Interviewer: How does a small protein grip a site that combines a strand's polar backbone with oily side chains and scattered charges? The target is a STAS-like domain-containing protein from Veillonella.

Target: MPLKQWRNEETVILDFSHAITATHSFLTALLADPIKILGLKSYKQIKIIGANETIRTIIDFVFDTYTN

Starting minibinder: MKKEITVKIFPDEENGGSLGVEVSLSENVSLDDAINALEILAASLRAVDDEDEKRAAKQLRAFIELLRRLRARAEAQ

Predicted structure:
Amino acid sequence: MPLKQWRNEETVILDFSHAITATHSFLTALLADPIKILGLKSYKQIKIIGANETIRTIIDFVFDTYTN
Amino acid sequence: MKKEITVKIFPDEENGGSLGVEVSLSENVSLDDAINALEILAASLRAVDDEDEKRAAKQLRAFIELLRRLRARAEAQ
Repeated sequence: MPLKQWRNEETVILDFSHAITATHSFLTALLADPIKILGLKSYKQIKIIGANETIRTIIDFVFDTYTN
Repeated sequence: MKKEITVKIFPDEENGGSLGVEVSLSENVSLDDAINALEILAASLRAVDDEDEKRAAKQLRAFIELLRRLRARAEAQ
């Protein structure tokens, strides 16, 4: 039985608590397709925890880019 | 409780800057759930050209392949 991918309440947690740095290209590659598929639900179904200010800033930019 | 798939991203120490990943699944996540969500998450990673980040991309894809193999074994029984 196929499951509805991310249209249900499944949550993907991206845990950056031990990450010091990540490039914009990596974060874009990780997030762009999930954000495009989920649309506005991505704010609830993709959760970022533990990101430092540098990584958080890039992630916020990626979300803004692909949800607007 | 919600189904949660956690992808931990961490440095591969300081000697290369490469990123590593570790995936964990909450107890109520099936193999199908995990494969489907992680394939969507990993879809763009095939195009990652940065050598320092290719390791994390490979580890995530390897984990997805492991899940596919486990699913295939379960279905063959």

Designer: In the starting model, the binder's first strand pairs with the target's, while its first helix lies against the target's helical surface. All structures and binding changes here come from computation, not measurement. Each mutant is compared with the template, the best binder so far.

Interviewer: What happens with binder Ile5 to Ser and Ala43 to Arg?

Designer: Predicted affinity is far lower. Ile5 pairs with the backbone of target Thr11 and Ile13 and touches Val12, while helix residue Ala43 grazes target Asp33. Serine may weaken the strand, but the mutant has no reliable pose to show why it fails.

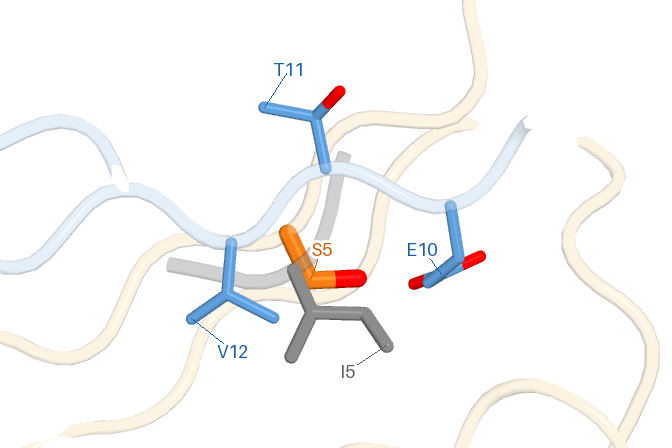
Ile5 to Ser near target Glu10, Thr11 and Val12, with the old side chain gray, the new orange and the target blue. In every panel, a dashed line is a polar contact in that particular model; a bond that most other predictions lack is treated as absent in the text.

Interviewer: And Ala37 to Ile, Ala43 to Asp and Asp50 to Arg?

Designer: These are predicted to strengthen binding, and become the template. Helix residue Ile37 keeps target Trp6 and adds Glu10, plausibly filling space alanine leaves open. Asp43 makes no lasting contact, and loop residue Arg50 brushes target Thr23 and Ser25. Credit cannot be divided.

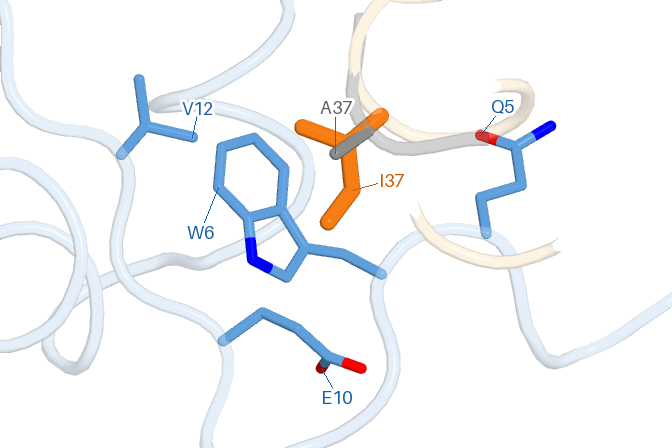
Ala37 to Ile beside target Trp6 and Glu10.

Interviewer: What about Ile37 to Phe with Ile40 to His?

Designer: The pair is predicted to be severely damaging. Phe37 trades target Trp6 and Glu10 for Val12. Helix residue Ile40 rests on target Asp33, Pro34 and Ile37, a largely nonpolar patch that the more polar histidine scarcely reaches.

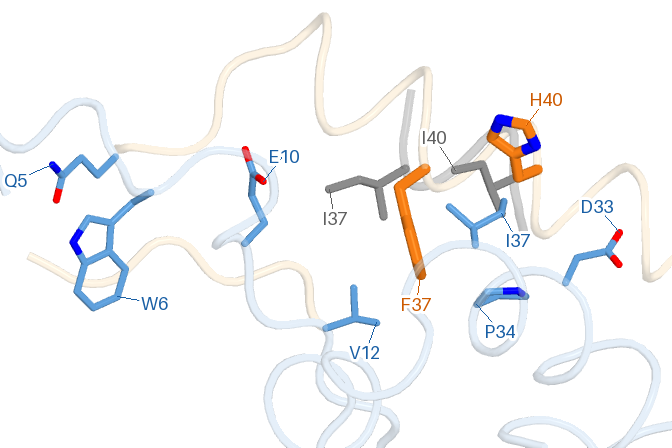
Ile37 to Phe and Ile40 to His near target Trp6, Val12 and Pro34.

Interviewer: Ile9 to Thr, Ile37 to Val and Glu53 to Phe?

Designer: That mutant is far inferior by the score. Thr9 keeps its strand pairing but loses target Leu14 and Phe26, and Val37 loses Glu10. In the loop, Phe53 gives up hydrogen bonds to target Ser25 and Phe26. Reduced hydrophobic burial may contribute.

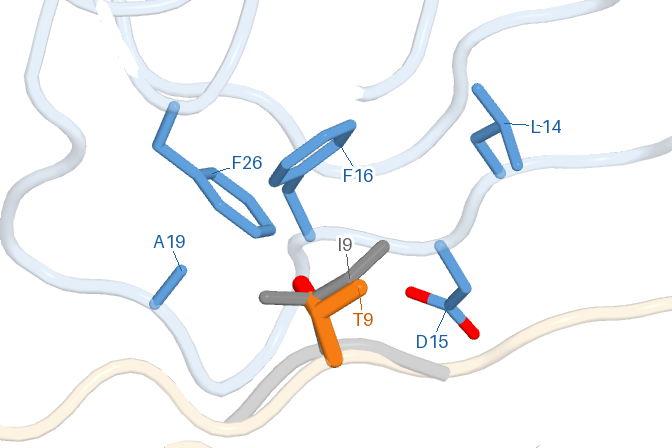
Ile9 to Thr near target Leu14, Phe16 and Phe26.

Interviewer: How do Ile9 to Tyr and Glu53 to His fare?

Designer: They are predicted to be tolerated, leaving the template unchanged. Tyr9 loses target Leu14 but keeps Phe16 and Phe26 and adds Ala19 and Ala22. His53 still hydrogen-bonds to target Ser25 and Phe26, so both seem workable replacements.

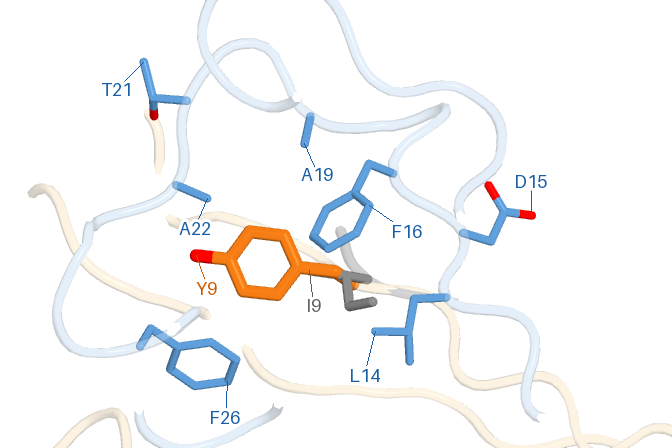
Ile9 to Tyr among target Phe16, Ala19, Ala22 and Phe26.

Interviewer: And Lys2 to Tyr with Leu45 to Val?

Designer: Predicted affinity is lower. Neither residue at position 2 holds the target. On the helix, Leu45 spans target Phe26, Ala29 and Leu30, whereas valine reaches only Leu30, making lost reach the likelier cause.

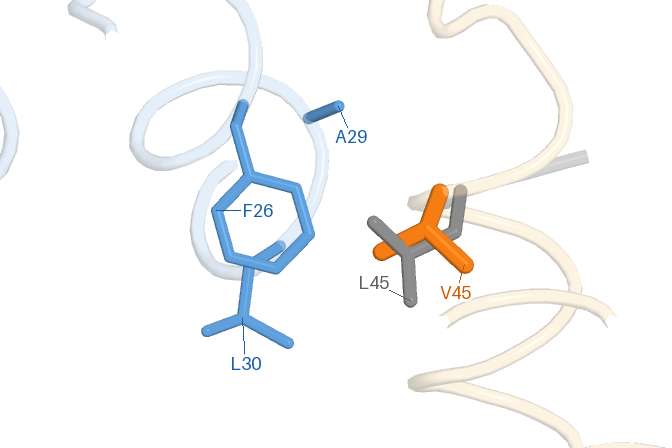
Leu45 to Val facing target Phe26, Ala29 and Leu30.

Interviewer: What of Asp52 to Ser and Glu53 to Asp?

Designer: Predicted affinity hardly moves, so the template stays. Loop position 52 remains free of the target. The shorter Asp53 still touches target Phe26 but loses its hydrogen bonds, suggesting they are dispensable.

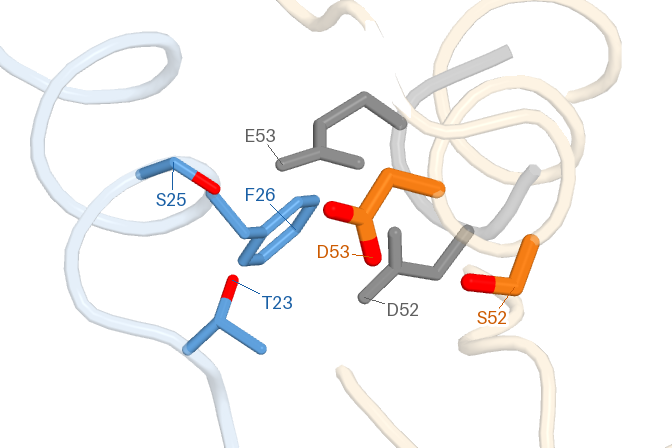
Asp52 to Ser and Glu53 to Asp near target Ser25 and Phe26.

Interviewer: Ile5 to Thr, Arg50 to Lys and Glu53 to Met?

Designer: Together they are predicted to weaken binding. Thr5 keeps its backbone pairing, Lys50 only skims target Ser25, and Met53 exchanges hydrogen bonds for packing on target Ser25 and Ala29. Binder Lys3 also leaves target Glu10. No single cause stands out.

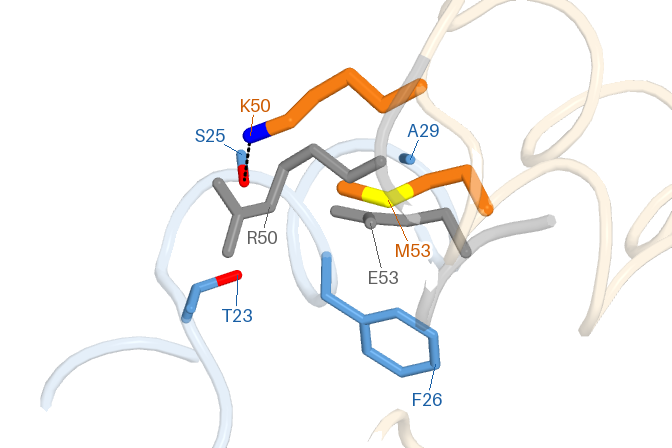
Arg50 to Lys and Glu53 to Met near target Ser25, Phe26 and Ala29.

Interviewer: How about Asp33 to Ala and Asp52 to Phe?

Designer: The mutant is level by the score and is not kept. On the binder's helix, Ala33 removes a negative charge beside target Glu10, and Phe52 reaches target Phe26. Both look chemically sensible, and the contacts don't explain the absent gain.

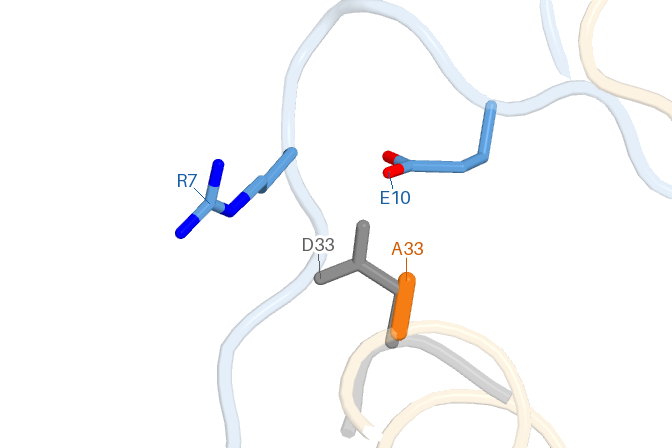
Asp33 to Ala near target Arg7 and Glu10.

Interviewer: And Glu4 to Gln with Ile37 to Asn?

Designer: They are predicted to be damaging. Strand residue Gln4 keeps target Ile13. Asn37 stays on target Trp6 and hydrogen-bonds to the Arg7 backbone, but leaves Glu10. A polar amide may be a poor exchange for isoleucine beside tryptophan.

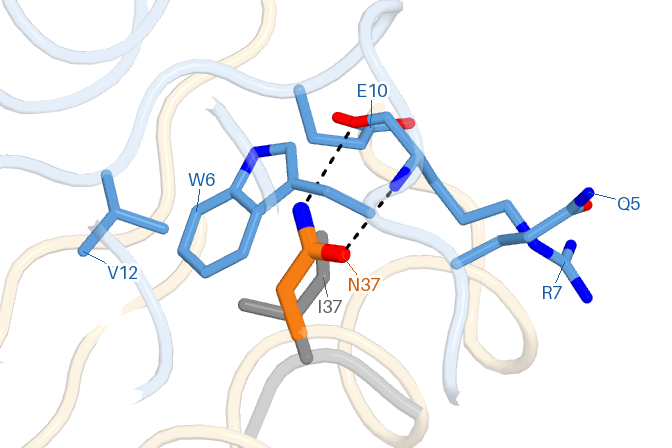
Ile37 to Asn beside target Trp6, Arg7 and Glu10.

Interviewer: What do Asn36 to Ser and Ser44 to Gly do?

Designer: Predicted affinity is higher, and both helix substitutions enter the template. Ser36 still only grazes target Gln5, now with Leu3, and Gly44 loses a hydrogen bond to the target's Ala29 backbone. Elsewhere, binder Lys8 bonds to target His18 and binder Val48 meets target Phe26. Smaller residues may let the helix settle better.

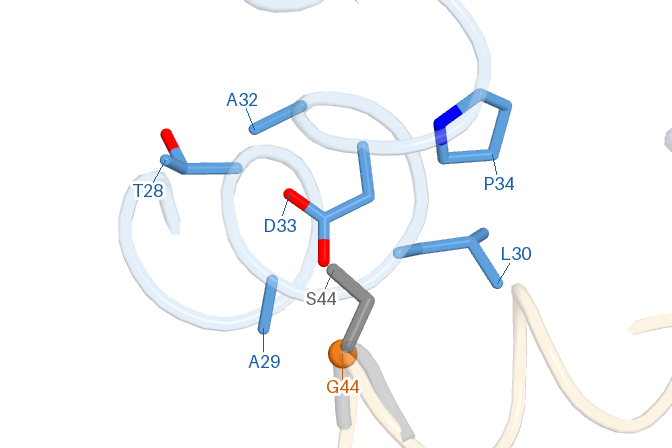
Ser44 to Gly opposite target Ala29 and Asp33.

Interviewer: Lys8 to Thr, Ile40 to Phe and Leu45 to Ile?

Designer: This combination is inferior by the score. Strand residue Thr8 loses target His18, Phe40 spreads onto target Leu3 and Trp6, and Ile45 keeps leucine's partners. Binder Ile9 and Leu41 lose target Phe26 and Pro34 respectively, so the changed shapes may disturb neighboring packing.

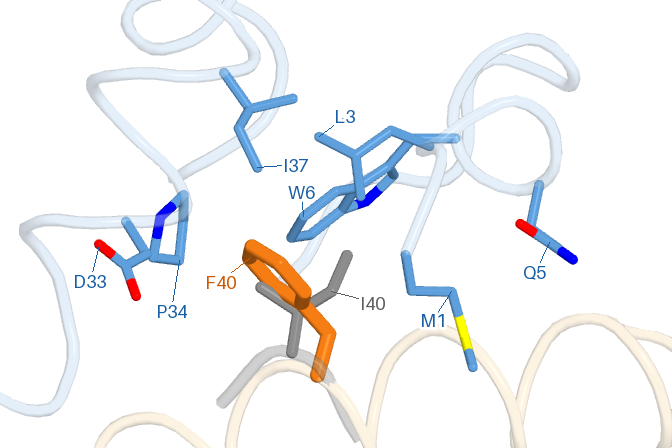
Ile40 to Phe near target Leu3, Trp6 and Pro34.

Interviewer: And Pro11 to Lys with Leu41 to Phe?

Designer: These are predicted to be advantageous, giving a new template. At the strand's end, Lys11 has the backbone NH that proline lacks, and forms a backbone hydrogen bond with target His18 plus a bond to Thr21. On the helix, Phe41 keeps target Leu30 and Pro34 and extends to Trp6, Val12 and Leu14. Either could supply the gain.

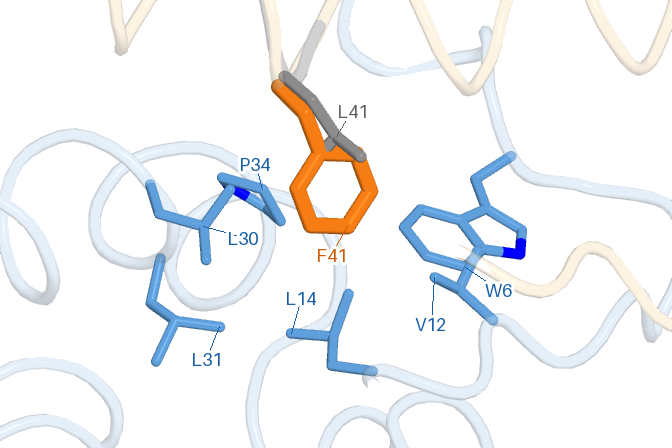
Leu41 to Phe among target Trp6, Val12, Leu14, Leu30 and Pro34.

Interviewer: What about Lys8 to Thr with Ser24 to Glu?

Designer: Predicted binding is essentially unchanged, as is the template. Thr8 rests on target Asp15 as lysine does, and position 24, on the second strand, stays clear of the target. The positive charge at 8 seems unnecessary.

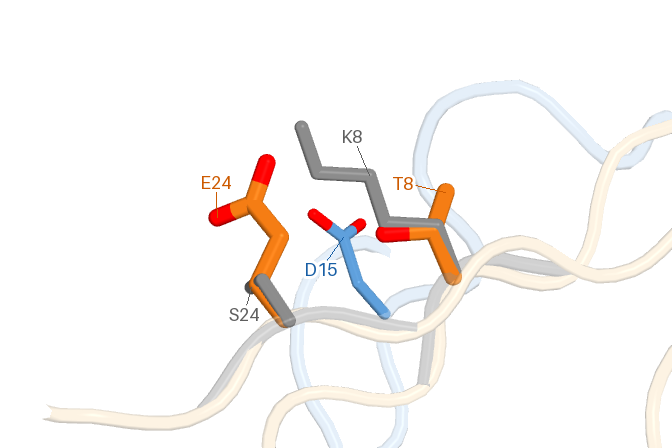
Lys8 to Thr and Ser24 to Glu, with target Asp15.

Interviewer: Asp33 to Ser and Phe41 to Leu?

Designer: The pair is predicted to be tolerated, without displacing the template. Ser33 hydrogen-bonds to target Glu10 instead of Asn8, while Leu41 retreats to target Leu30 and Pro34. Either serine compensates, or the earlier gain owes more to Lys11 than to the ring.

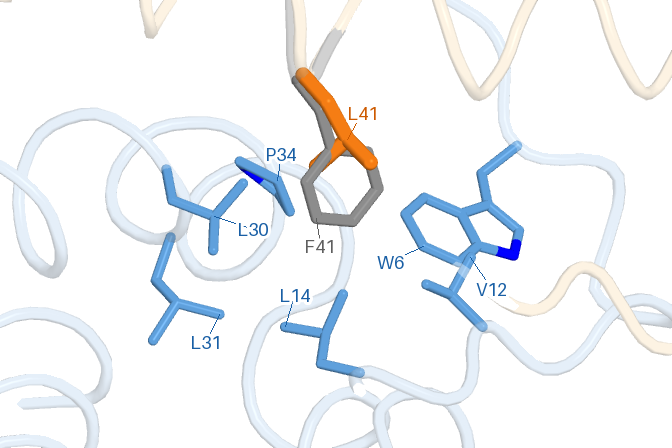
Phe41 to Leu near target Trp6, Leu30 and Pro34.

Interviewer: How do Val7 to Lys, Lys8 to Glu and Ile40 to Tyr fare?

Designer: They are predicted to weaken binding drastically. No dependable pose emerges, so explanations are tentative. Lysine puts charge where strand residue Val7 meets target Leu14, Glu8 could repel target Asp15, and Tyr40 may crowd target Pro34.

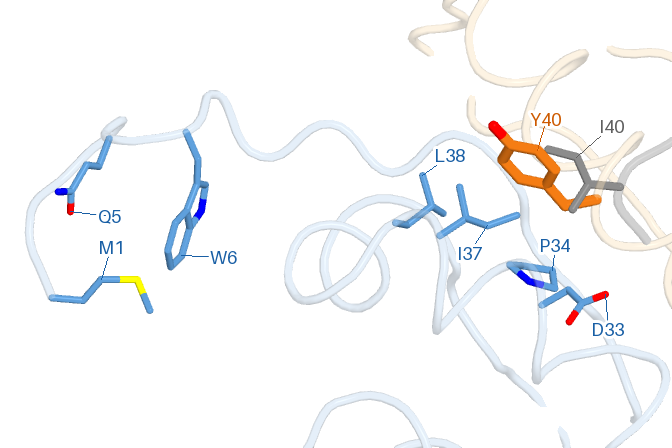
Ile40 to Tyr near target Asp33, Pro34 and Ile37.

Interviewer: And Asp33 to Ile with Phe41 to Glu?

Designer: Predicted affinity is lower. Ile33 keeps target Glu10 but loses the Asn8 bond. Glu41 makes only glancing contact with the oily pocket around target Trp6, Val12 and Leu30. Since other substitutions at 33 seem tolerated, charge in that pocket is the likelier problem.

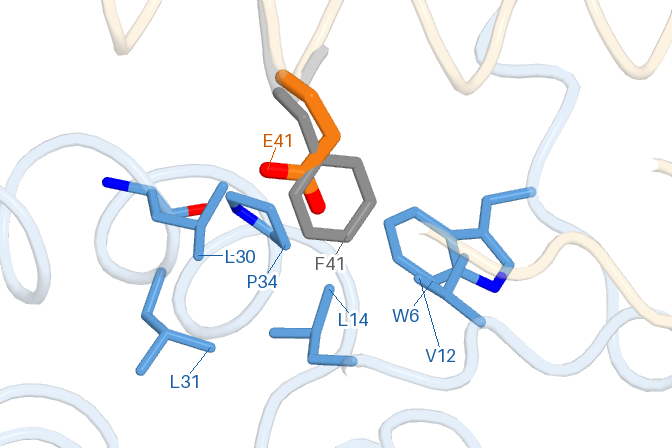
Phe41 to Glu near target Trp6, Val12 and Leu30.

Interviewer: What of Lys8 to Thr, Glu53 to Asp and Lys58 to Arg?

Designer: The score shows no real difference, and the template stays. Thr8 keeps target Asp15, while Asp53 lets go of target Thr23 but keeps Phe26. Position 58, on the second helix, makes no stable contact either way.

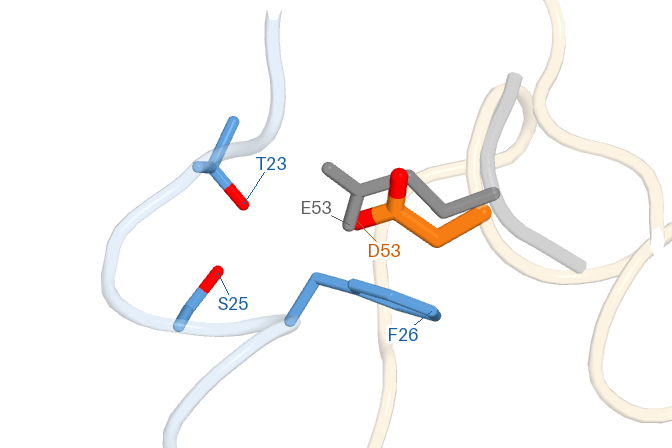
Glu53 to Asp near target Thr23 and Phe26.

Interviewer: Which design is best overall?

Designer: The template carrying Lys11, Ser36, Ile37, Phe41, Asp43, Gly44 and Arg50. Its predicted affinity is far higher than the start's, with a confidently modelled interface.

Final sequence: MKKEITVKIFKDEENGGSLGVEVSLSENVSLDDAISILEIFADGLRAVDREDEKRAAKQLRAFIELLRRLRARAEAQ

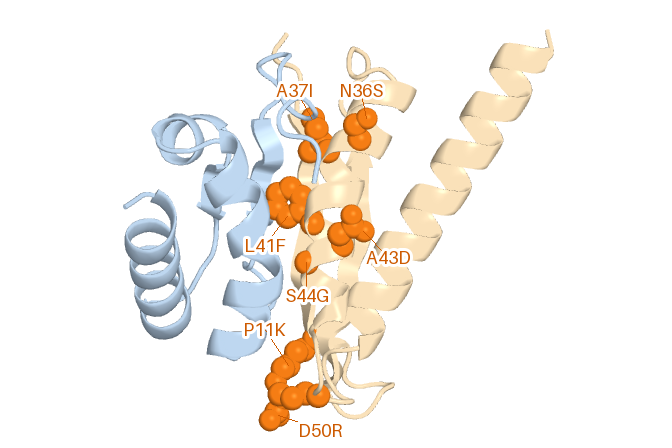
The final complex, with the target pale blue, the binder pale orange and side chains differing from the start as orange spheres.

Interviewer: What does this target want from a binder?

Designer: The predictions favor a strand paired along target Thr11, Ile13 and Asp15 and on to His18, with hydrophobic side chains at binder positions 5, 7 and 9 and no proline at 11. On the helix, they favor isoleucine at 37 and 40, phenylalanine or leucine at 41, and leucine at 45, covering target Trp6, Pro34, Leu30 and Phe26. Small residues suit 36 and 44, while 8, 33, 52 and 53 allow some variety. They disfavor polar or charged residues at the hydrophobic positions, rings at 40 and shortening at 45, although these lessons all come from combined substitutions.